Interviewer: The target is a SinR family protein, with this sequence: MTVYSISYDLHDPGQDYEELHEEIKDFGAWWHHLESTWLVDTSSTASKIVDELSPHLDSNDELLVTRLSGSWASWGINDSGNDWLHEHL

The starting nanobody, numbered sequentially along its chain, is: EVQLVESGGGVVQPGGSLRLSCAASGFTISDYNMYWYRQAAGIERELIASIGFRGRTNYVDSVKGRFTISRDNSENTMYLQMNSLRAEDTGLYYCAALDASGWISGPGKYWGQGTLVTVSS

Computed backbone of the complex, before any changes:
């Protein structure tokens, strides 16, 4: 199991991105305490995450998936968000 | 009111199989990500398998190919089929659930009380 950061810029304000969010949640234990950044703990790969999320994106959208090494610090994240980081990173 | 109850643990020889069940009450598992954790003596609880509310499965390398997580939404029950069991699989097995319908990770996971699996020669 590996934790990935999933970050995006979504540029179509009329687009319903709910399916994007539901697919992210399905990848594994998920964290979403920033507007455009999710963390997922999954046995998938970065390339597979991109492949499965990209059908829910518009041609103008951007997506980046990066593997996390486990070092972290936070500011302004609530207790449940920090607890997740302690458990998974 | 929310309850998860594990069952199916027991004593088994190396190479044997067990099927664990996690029966849920007080909520419908179809909207939840579901998890199996394992805790060996003297070690912190580790996540070993998960199944998403849309069916995506994850496994740690030590169980991949031997364990299969599944869910039956009509029975409101999650399962862990454990094949080719090894001595290092011995431990207390917990199920957990997290509501996937929310926008932010919810407060805490719901946890069962655990079922003991012992693999001994």
């Amino acid at each position: 199991m590996t934790v990935y950061s999933i970050s995006y810029d979504l540029h179509d304000p009329g687009q319903d991105y709910e399916e994007l969010h539901e697919e992210i949640k399905d990848f594994g234990a998920w964290w979403h305490h920033l507007e455009s950044t999710w963390l997922v703990d999954t046995s998938s790969t970065a390339s597979k995450i991109v492949d499965e999320l990209s059908p829910h994106l518009d041609s103008n959208d951007e997506l980046l998936v990066t593997r996390l090494s486990g070092s972290w610090a936070s500011w302004g994240i609530n207790d449940s968000g920090n607890d997740w980081l302690h458990e998974h990173l | 009111e929310v309850q998860l109850v594990e069952s199916g643990g027991g004593v088994v020889q190396p190479g044997g199989s067990l099927r664990l069940s996690c029966a849920a009450s007080g909520f419908t598992i179809s909207d939840y990500n579901m998890y199996w954790y394992r805790q060996a003596a003297g070690i912190e609880r580790e996540l070993i398998a998960s199944i998403g509310f849309r069916g995506r499965t994850n496994y740690v390398d030590s169980v991949k190919g031997r364990f299969t997580i599944s869910r039956d939404n009509s029975e409101n029950t999650m399962y862990l089929q454990m094949n080719s069991l090894r001595a290092e699989d011995t431990g207390l097995y917990y199920c957990a659930a997290l509501d996937a319908s929310g926008w932010i990770s919810g407060p805490g996971k719901y946890w069962g009380q655990g079922t003991l699996v012992t693999v001994s020669s």

Designer: All structures and binding effects here are computed predictions, with nothing measured in an experiment.

Interviewer: What does Asn33Gln, in the binder's CDR1, do?

Designer: Predicted affinity falls, so the starting design remains the reference, the one each step builds on and is compared with. Both amides hydrogen-bond to the target backbone at Lys25 and Gly28, and glutamine also rests against Gly28. However, binder Phe53, Arg54 and Ile104 each lose some packing, suggesting that the longer side chain shifts the fit.

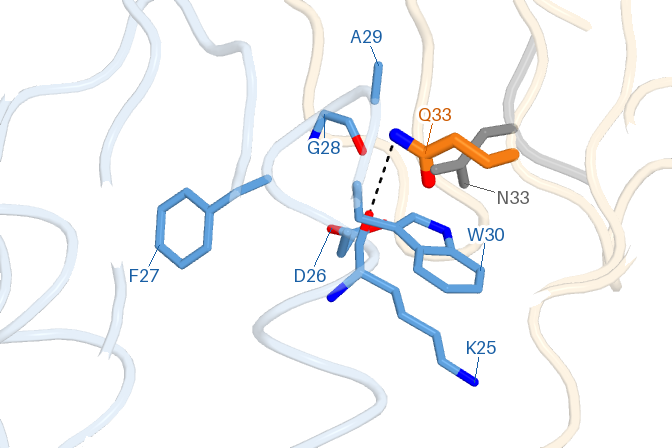
Asn33Gln is shown with the old side chain gray, the new one orange and target residues, including Lys25 and Gly28, blue. The close-ups each come from a single predicted structure, whose polar contacts are dashed; some don't hold up in repeat predictions, and the text doesn't count them.

Interviewer: What about Phe53Tyr in CDR2?

Designer: It is computed to be strongly unfavorable. Phenylalanine lies against the target's helical Glu22, Lys25 and Asp26, and its backbone bonds to Asp26. Tyrosine adds only a hydroxyl, but the complex cannot be modelled reliably, leaving the cause unclear.

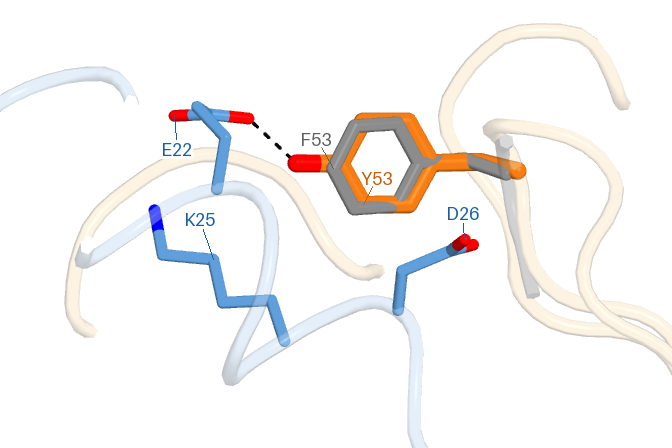
Phe53Tyr is shown beside target Glu22, Lys25 and Asp26.

Interviewer: And Tyr35Leu in CDR1?

Designer: Computed binding goes up, and this becomes the reference. Tyrosine sits against target Ala29, which leucine only grazes. Meanwhile, binder Leu98 gains packing with Ala29, and the backbone of binder Ser105 bonds to target His33. The smaller side chain may let CDR3 settle closer.

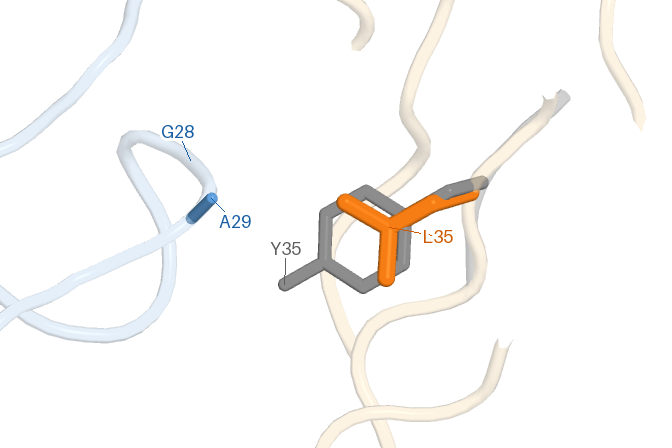
Tyr35Leu appears with target Gly28 and Ala29.

Interviewer: How does Gly52Asn in CDR2 fare?

Designer: It underperforms badly in silico. Glycine just brushes target Asp26, and the asparagine variant has no trustworthy placement to inspect. There may be no room for a side chain, or the loop may need glycine's backbone freedom.

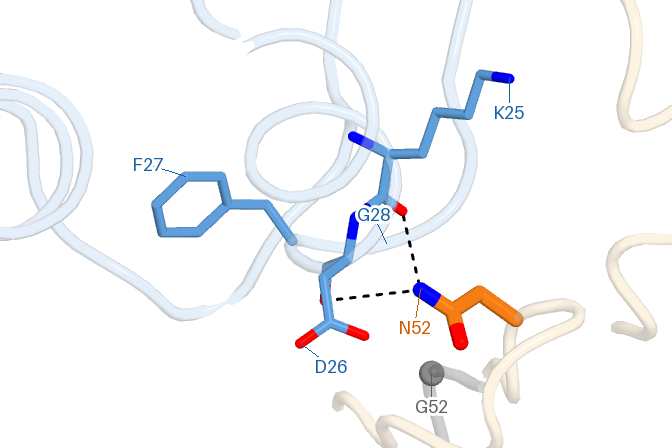
Gly52Asn is drawn with target Lys25 through Gly28.

Interviewer: What happens with Gly106Lys in CDR3?

Designer: The predicted effect is negative. Glycine lightly touches target His33 and Ser80, whereas lysine finds no lasting partner. Binder Trp103 also loses its packing against target Trp38, and binder Ser105 its backbone bond to His33, so the long, positive side chain may disturb the loop.

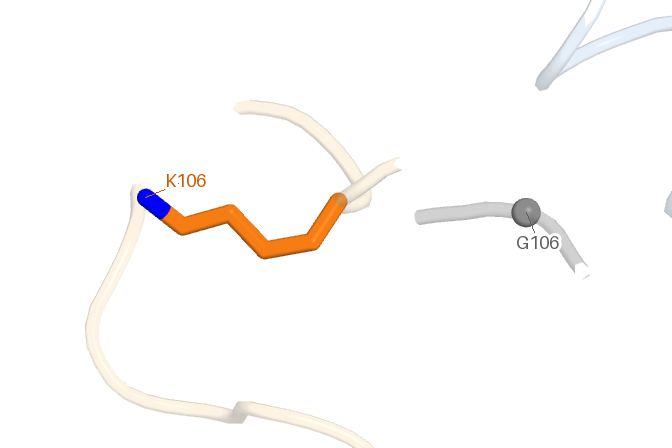
Gly106Lys is shown with the old binder overlaid on the new pose and no target residue near enough to draw.

Interviewer: The next step pairs mutations in CDR2 and CDR3, Phe53Trp/Ser101Asn. What is the result?

Designer: Computed binding goes down. Tryptophan still covers target Glu22 and Lys25, but gives up phenylalanine's packing and backbone bond with Asp26. Asparagine loses serine's faint contact with Lys25, and the backbone bond from binder Ala100 to that lysine disappears too. Either mutation could be responsible, and neither is kept.

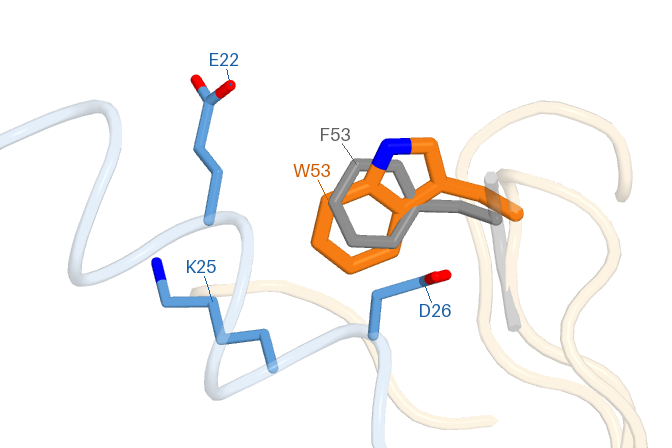
Phe53Trp is shown against target Glu22, Lys25 and Asp26.

Interviewer: What does Gly106Asp do in CDR3?

Designer: Predicted affinity rises, making this the reference, with Leu35 and Asp106. Where glycine hardly reaches the target, aspartate packs against His33 and bonds through its backbone to Ser80. Binder Tyr37 switches from target Glu87 to His88, while binder Trp103 loses contacts with target His21 and His32. No salt bridge appears, so aspartate's advantage over lysine may involve its short reach as well as its charge.

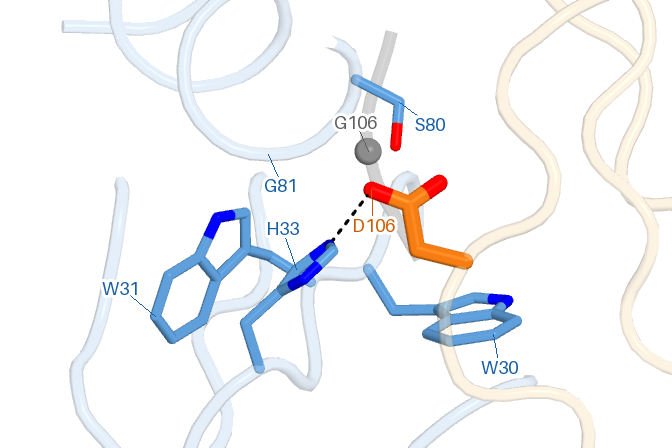
Gly106Asp appears near target Trp30, His33 and Ser80, with the old binder overlaid on the new pose.

Interviewer: And Leu98Trp, in the same loop?

Designer: The predicted effect is strongly negative. Leucine contacts target Ala29 and Trp30, while tryptophan keeps Trp30 and trades Ala29 for Trp84. Binder Leu35, which packs against Ala29 in the reference, also loses that contact, and binder Tyr37 returns from target His88 to Glu87. The bulky ring may wedge this patch apart, despite some gains elsewhere.

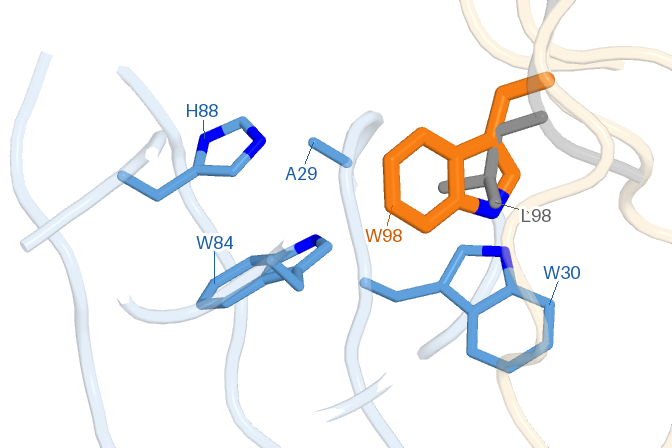
Leu98Trp is drawn among target Ala29, Trp30, Trp84 and His88.

Interviewer: Leu35Tyr restores the original CDR1 residue. How does it compare?

Designer: Computed binding goes down sharply, so leucine stays. Both residues meet target Ala29, but with tyrosine the binder's framework loses contacts: Tyr37 with target His88, and Leu47 with target Asp41. Leucine is now preferred in two backgrounds, probably because of how it lets the surrounding surface fit.

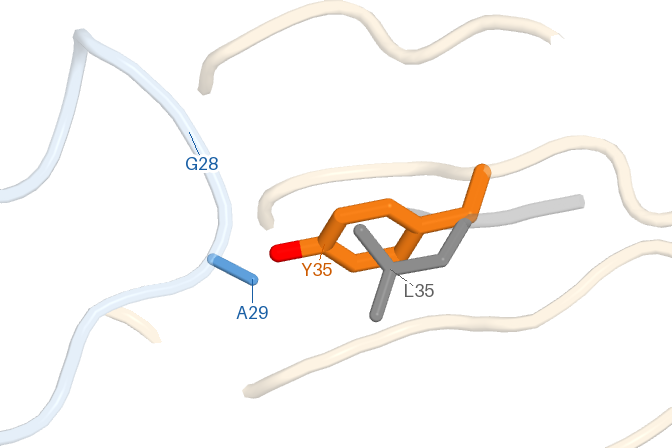
Leu35Tyr is shown next to target Gly28 and Ala29.

Interviewer: What about Ser101Gly in CDR3?

Designer: Predicted affinity is essentially unchanged, and the reference keeps serine. Either residue only skims target Lys25, so the hydroxyl seems to contribute little. A salt bridge between binder Arg54 and target Glu22 is lost without evident cost.

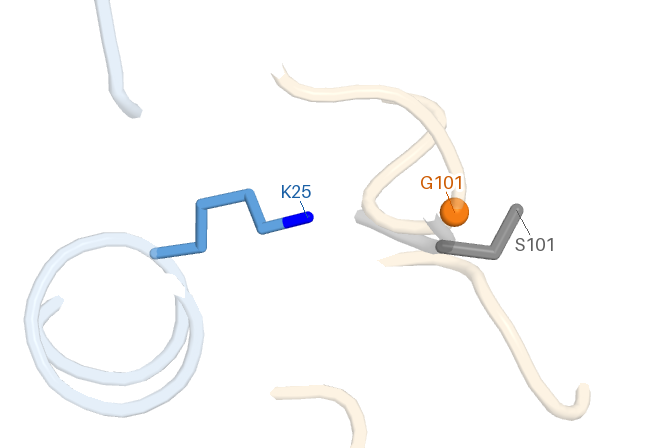
Ser101Gly appears beside target Lys25.

Interviewer: How does Asn58Gln in CDR2 do?

Designer: It is computed to be unfavorable. Asparagine nestles against target Met1, Thr42 and Ser43, hydrogen-bonding to the latter two and to the backbone of Phe27. Glutamine keeps those bonds and adds one to the backbone of target Ser44. Yet binder Tyr37 loses target His88, and binder Arg54 loses its bridge to target Glu22. The extra length may buy local contacts at the expense of distant ones.

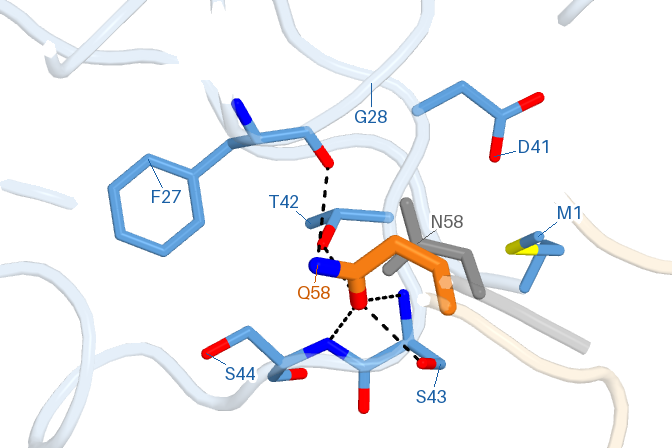
Asn58Gln is shown with target residues including Met1, Phe27, Thr42, Ser43 and Ser44.

Interviewer: What comes of Ser105Asn/Asp106Lys in CDR3?

Designer: Predicted affinity falls steeply. Serine is only loosely near target Trp30 and His32, while asparagine bonds to and leans on His33. Lysine, however, forfeits aspartate's contacts with target His33 and Ser80, and the framework loses its hold on target His88 and Asp41. This resembles the earlier lysine result, though the step cannot separate the two mutations.

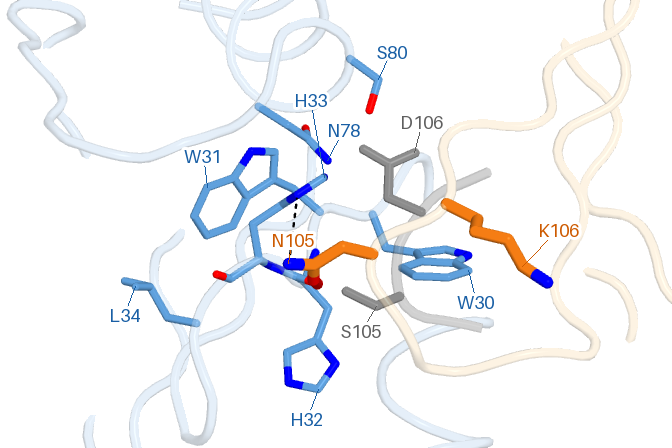
Ser105Asn/Asp106Lys is drawn with target residues including Trp30, His32, His33 and Ser80.

Interviewer: And Arg56Pro in CDR2?

Designer: It underperforms in silico by a wide margin. Arginine forms salt bridges with target Glu23, Asp26 and Glu52, and lies along Asp26 and Phe27. Proline retains only the packing with Asp26. Leaving that acidic patch without this positive partner is a likely cause, and proline may also strain the loop. New bonds from binder Asp106 to target Asn78 and Ser80 do not compensate.

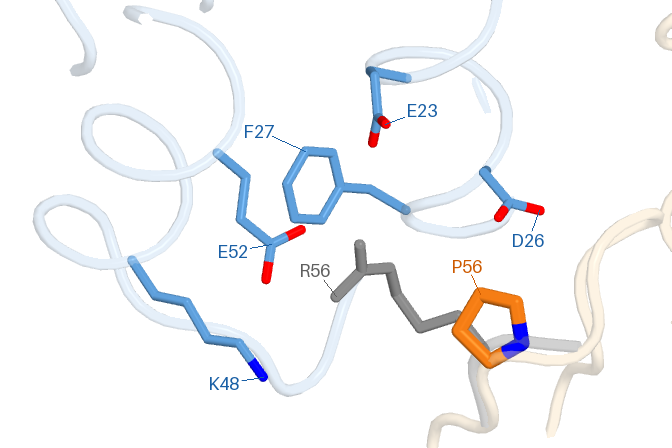
Arg56Pro appears with target Glu23, Asp26, Phe27, Lys48 and Glu52.

Interviewer: What is the effect of Ala100Val/Ser101Asp in CDR3?

Designer: The pair is computed to be highly unfavorable. Valine preserves alanine's backbone bond to target Lys25. Aspartate makes no stable contact, although serine sits near that lysine, so a nearby opposite charge does not guarantee a salt bridge. Binder Leu35 and Tyr37 also come away from target Ala29 and His88, respectively. Added bulk, added charge or both could be at fault.

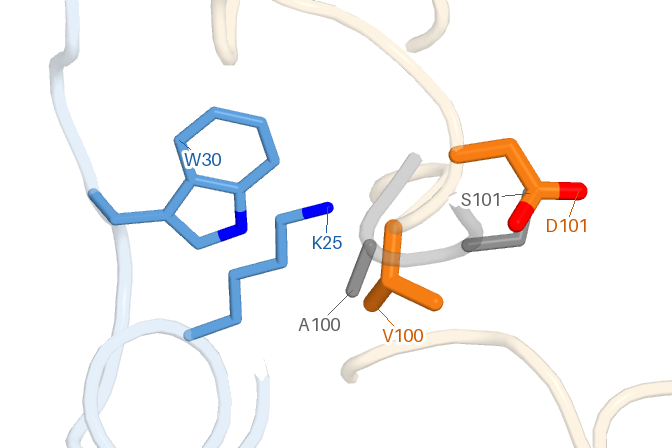
Ala100Val/Ser101Asp is shown near target Lys25 and Trp30.

Interviewer: How about Leu98Gln/Ile104Tyr, also in CDR3?

Designer: It outperforms the reference in silico and replaces it. Glutamine gives up leucine's contact with target Ala29 but stays against Trp30 and hydrogen-bonds to its backbone, which a leucine side chain cannot do. Isoleucine scarcely meets Trp30, whereas tyrosine packs against target His21 and His32 and makes a backbone bond to His32. Both look useful, but the credit belongs to the pair.

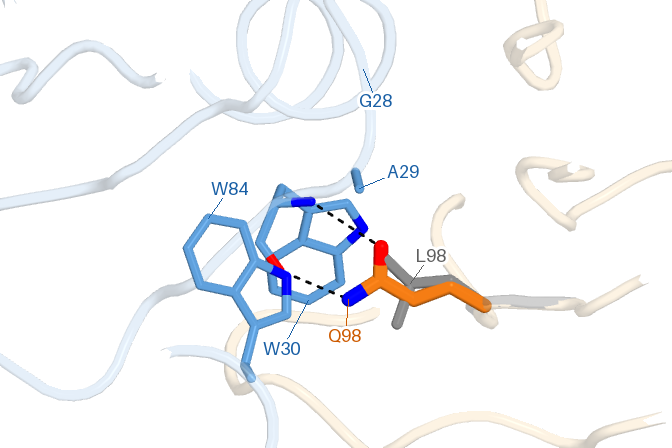
Leu98Gln is drawn with target Gly28, Ala29, Trp30 and Trp84.

Interviewer: Gln98Leu/Asp106Gly restores two original CDR3 residues. What follows?

Designer: The predicted effect is negative. Leucine regains target Ala29 but lacks glutamine's bond and packing with Trp30. Glycine makes a backbone bond to target Ser80, but loses the packing that aspartate now has with Trp30 and His33. Contacts from binder Leu35, Tyr37 and Leu47 also drop away. This supports keeping Gln98 and Asp106 together, without showing which matters more.

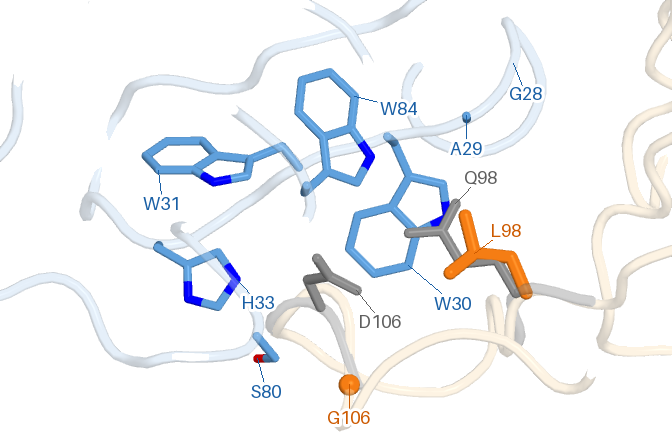
Gln98Leu/Asp106Gly appears with target residues including Ala29, Trp30, His33 and Ser80.

Interviewer: What does Asn58His do in CDR2?

Designer: Computed binding goes down a long way, and asparagine stays. Histidine keeps the same hydrogen bonds to target Phe27, Thr42 and Ser43 and adds packing with Phe27, while binder Arg56 gains a salt bridge to target Asp26. The contacts do not explain this result.

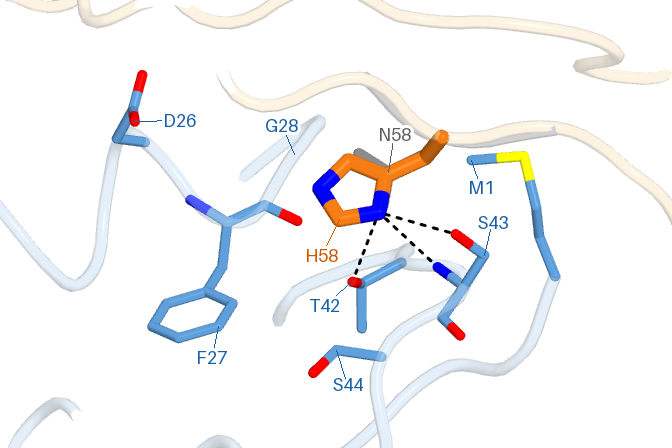
Asn58His is shown among target residues including Met1, Phe27, Thr42 and Ser43.

Interviewer: Which design comes out best overall?

Designer: The one carrying Tyr35Leu/Leu98Gln/Ile104Tyr/Gly106Asp. Its predicted binding is far better than that of the starting nanobody, and its interface is modelled with confidence. Its sequence is: EVQLVESGGGVVQPGGSLRLSCAASGFTISDYNMLWYRQAAGIERELIASIGFRGRTNYVDSVKGRFTISRDNSENTMYLQMNSLRAEDTGLYYCAAQDASGWYSDPGKYWGQGTLVTVSS

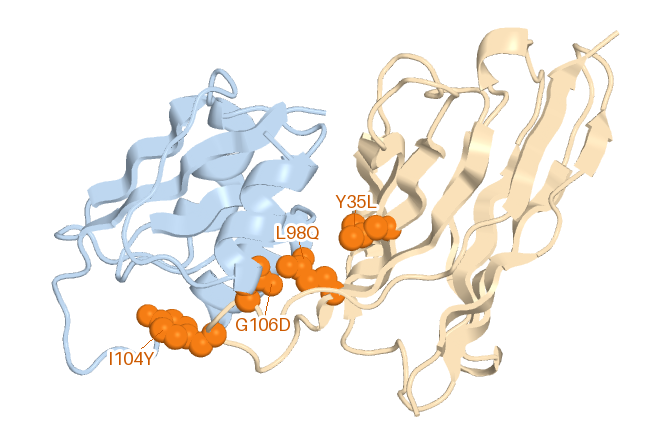
The whole final complex is shown with the target pale blue, the binder pale orange and the side chains that differ from the start as orange spheres.

Interviewer: So what does this target want from a binder?

Designer: The predictions favor keeping CDR2 as it starts. That means glycine at 52, phenylalanine at 53 against the target helix, and asparagine at 58 bonding to target Phe27, Thr42 and Ser43. The acidic surface is met by binder Arg54, which pairs with target Glu19 and Glu23, and binder Arg56, which pairs with target Glu52, though only Arg56 is tested by mutation. In CDR1, they favor a short amide at 33 for the target backbone, and leucine over tyrosine at 35 beside target Ala29.

In CDR3, they favor an amide at 98 that bonds to the backbone of target Trp30, combined with tyrosine at 104 against target His21 and His32, and aspartate at 106 against Trp30 and His33. Framework contacts, from Tyr37 to target His88 and from Leu47 to target Asp41, also seem worth preserving, since they often vanish in variants with lower predicted affinity.

The predictions disfavor lysine at binder position 106, proline at 56, asparagine at 52, tryptophan at 98, valine at 100 combined with aspartate at 101, and the larger replacements tried at 33, 53 and 58. On this surface, a bigger side chain can add a local contact and still lower computed binding.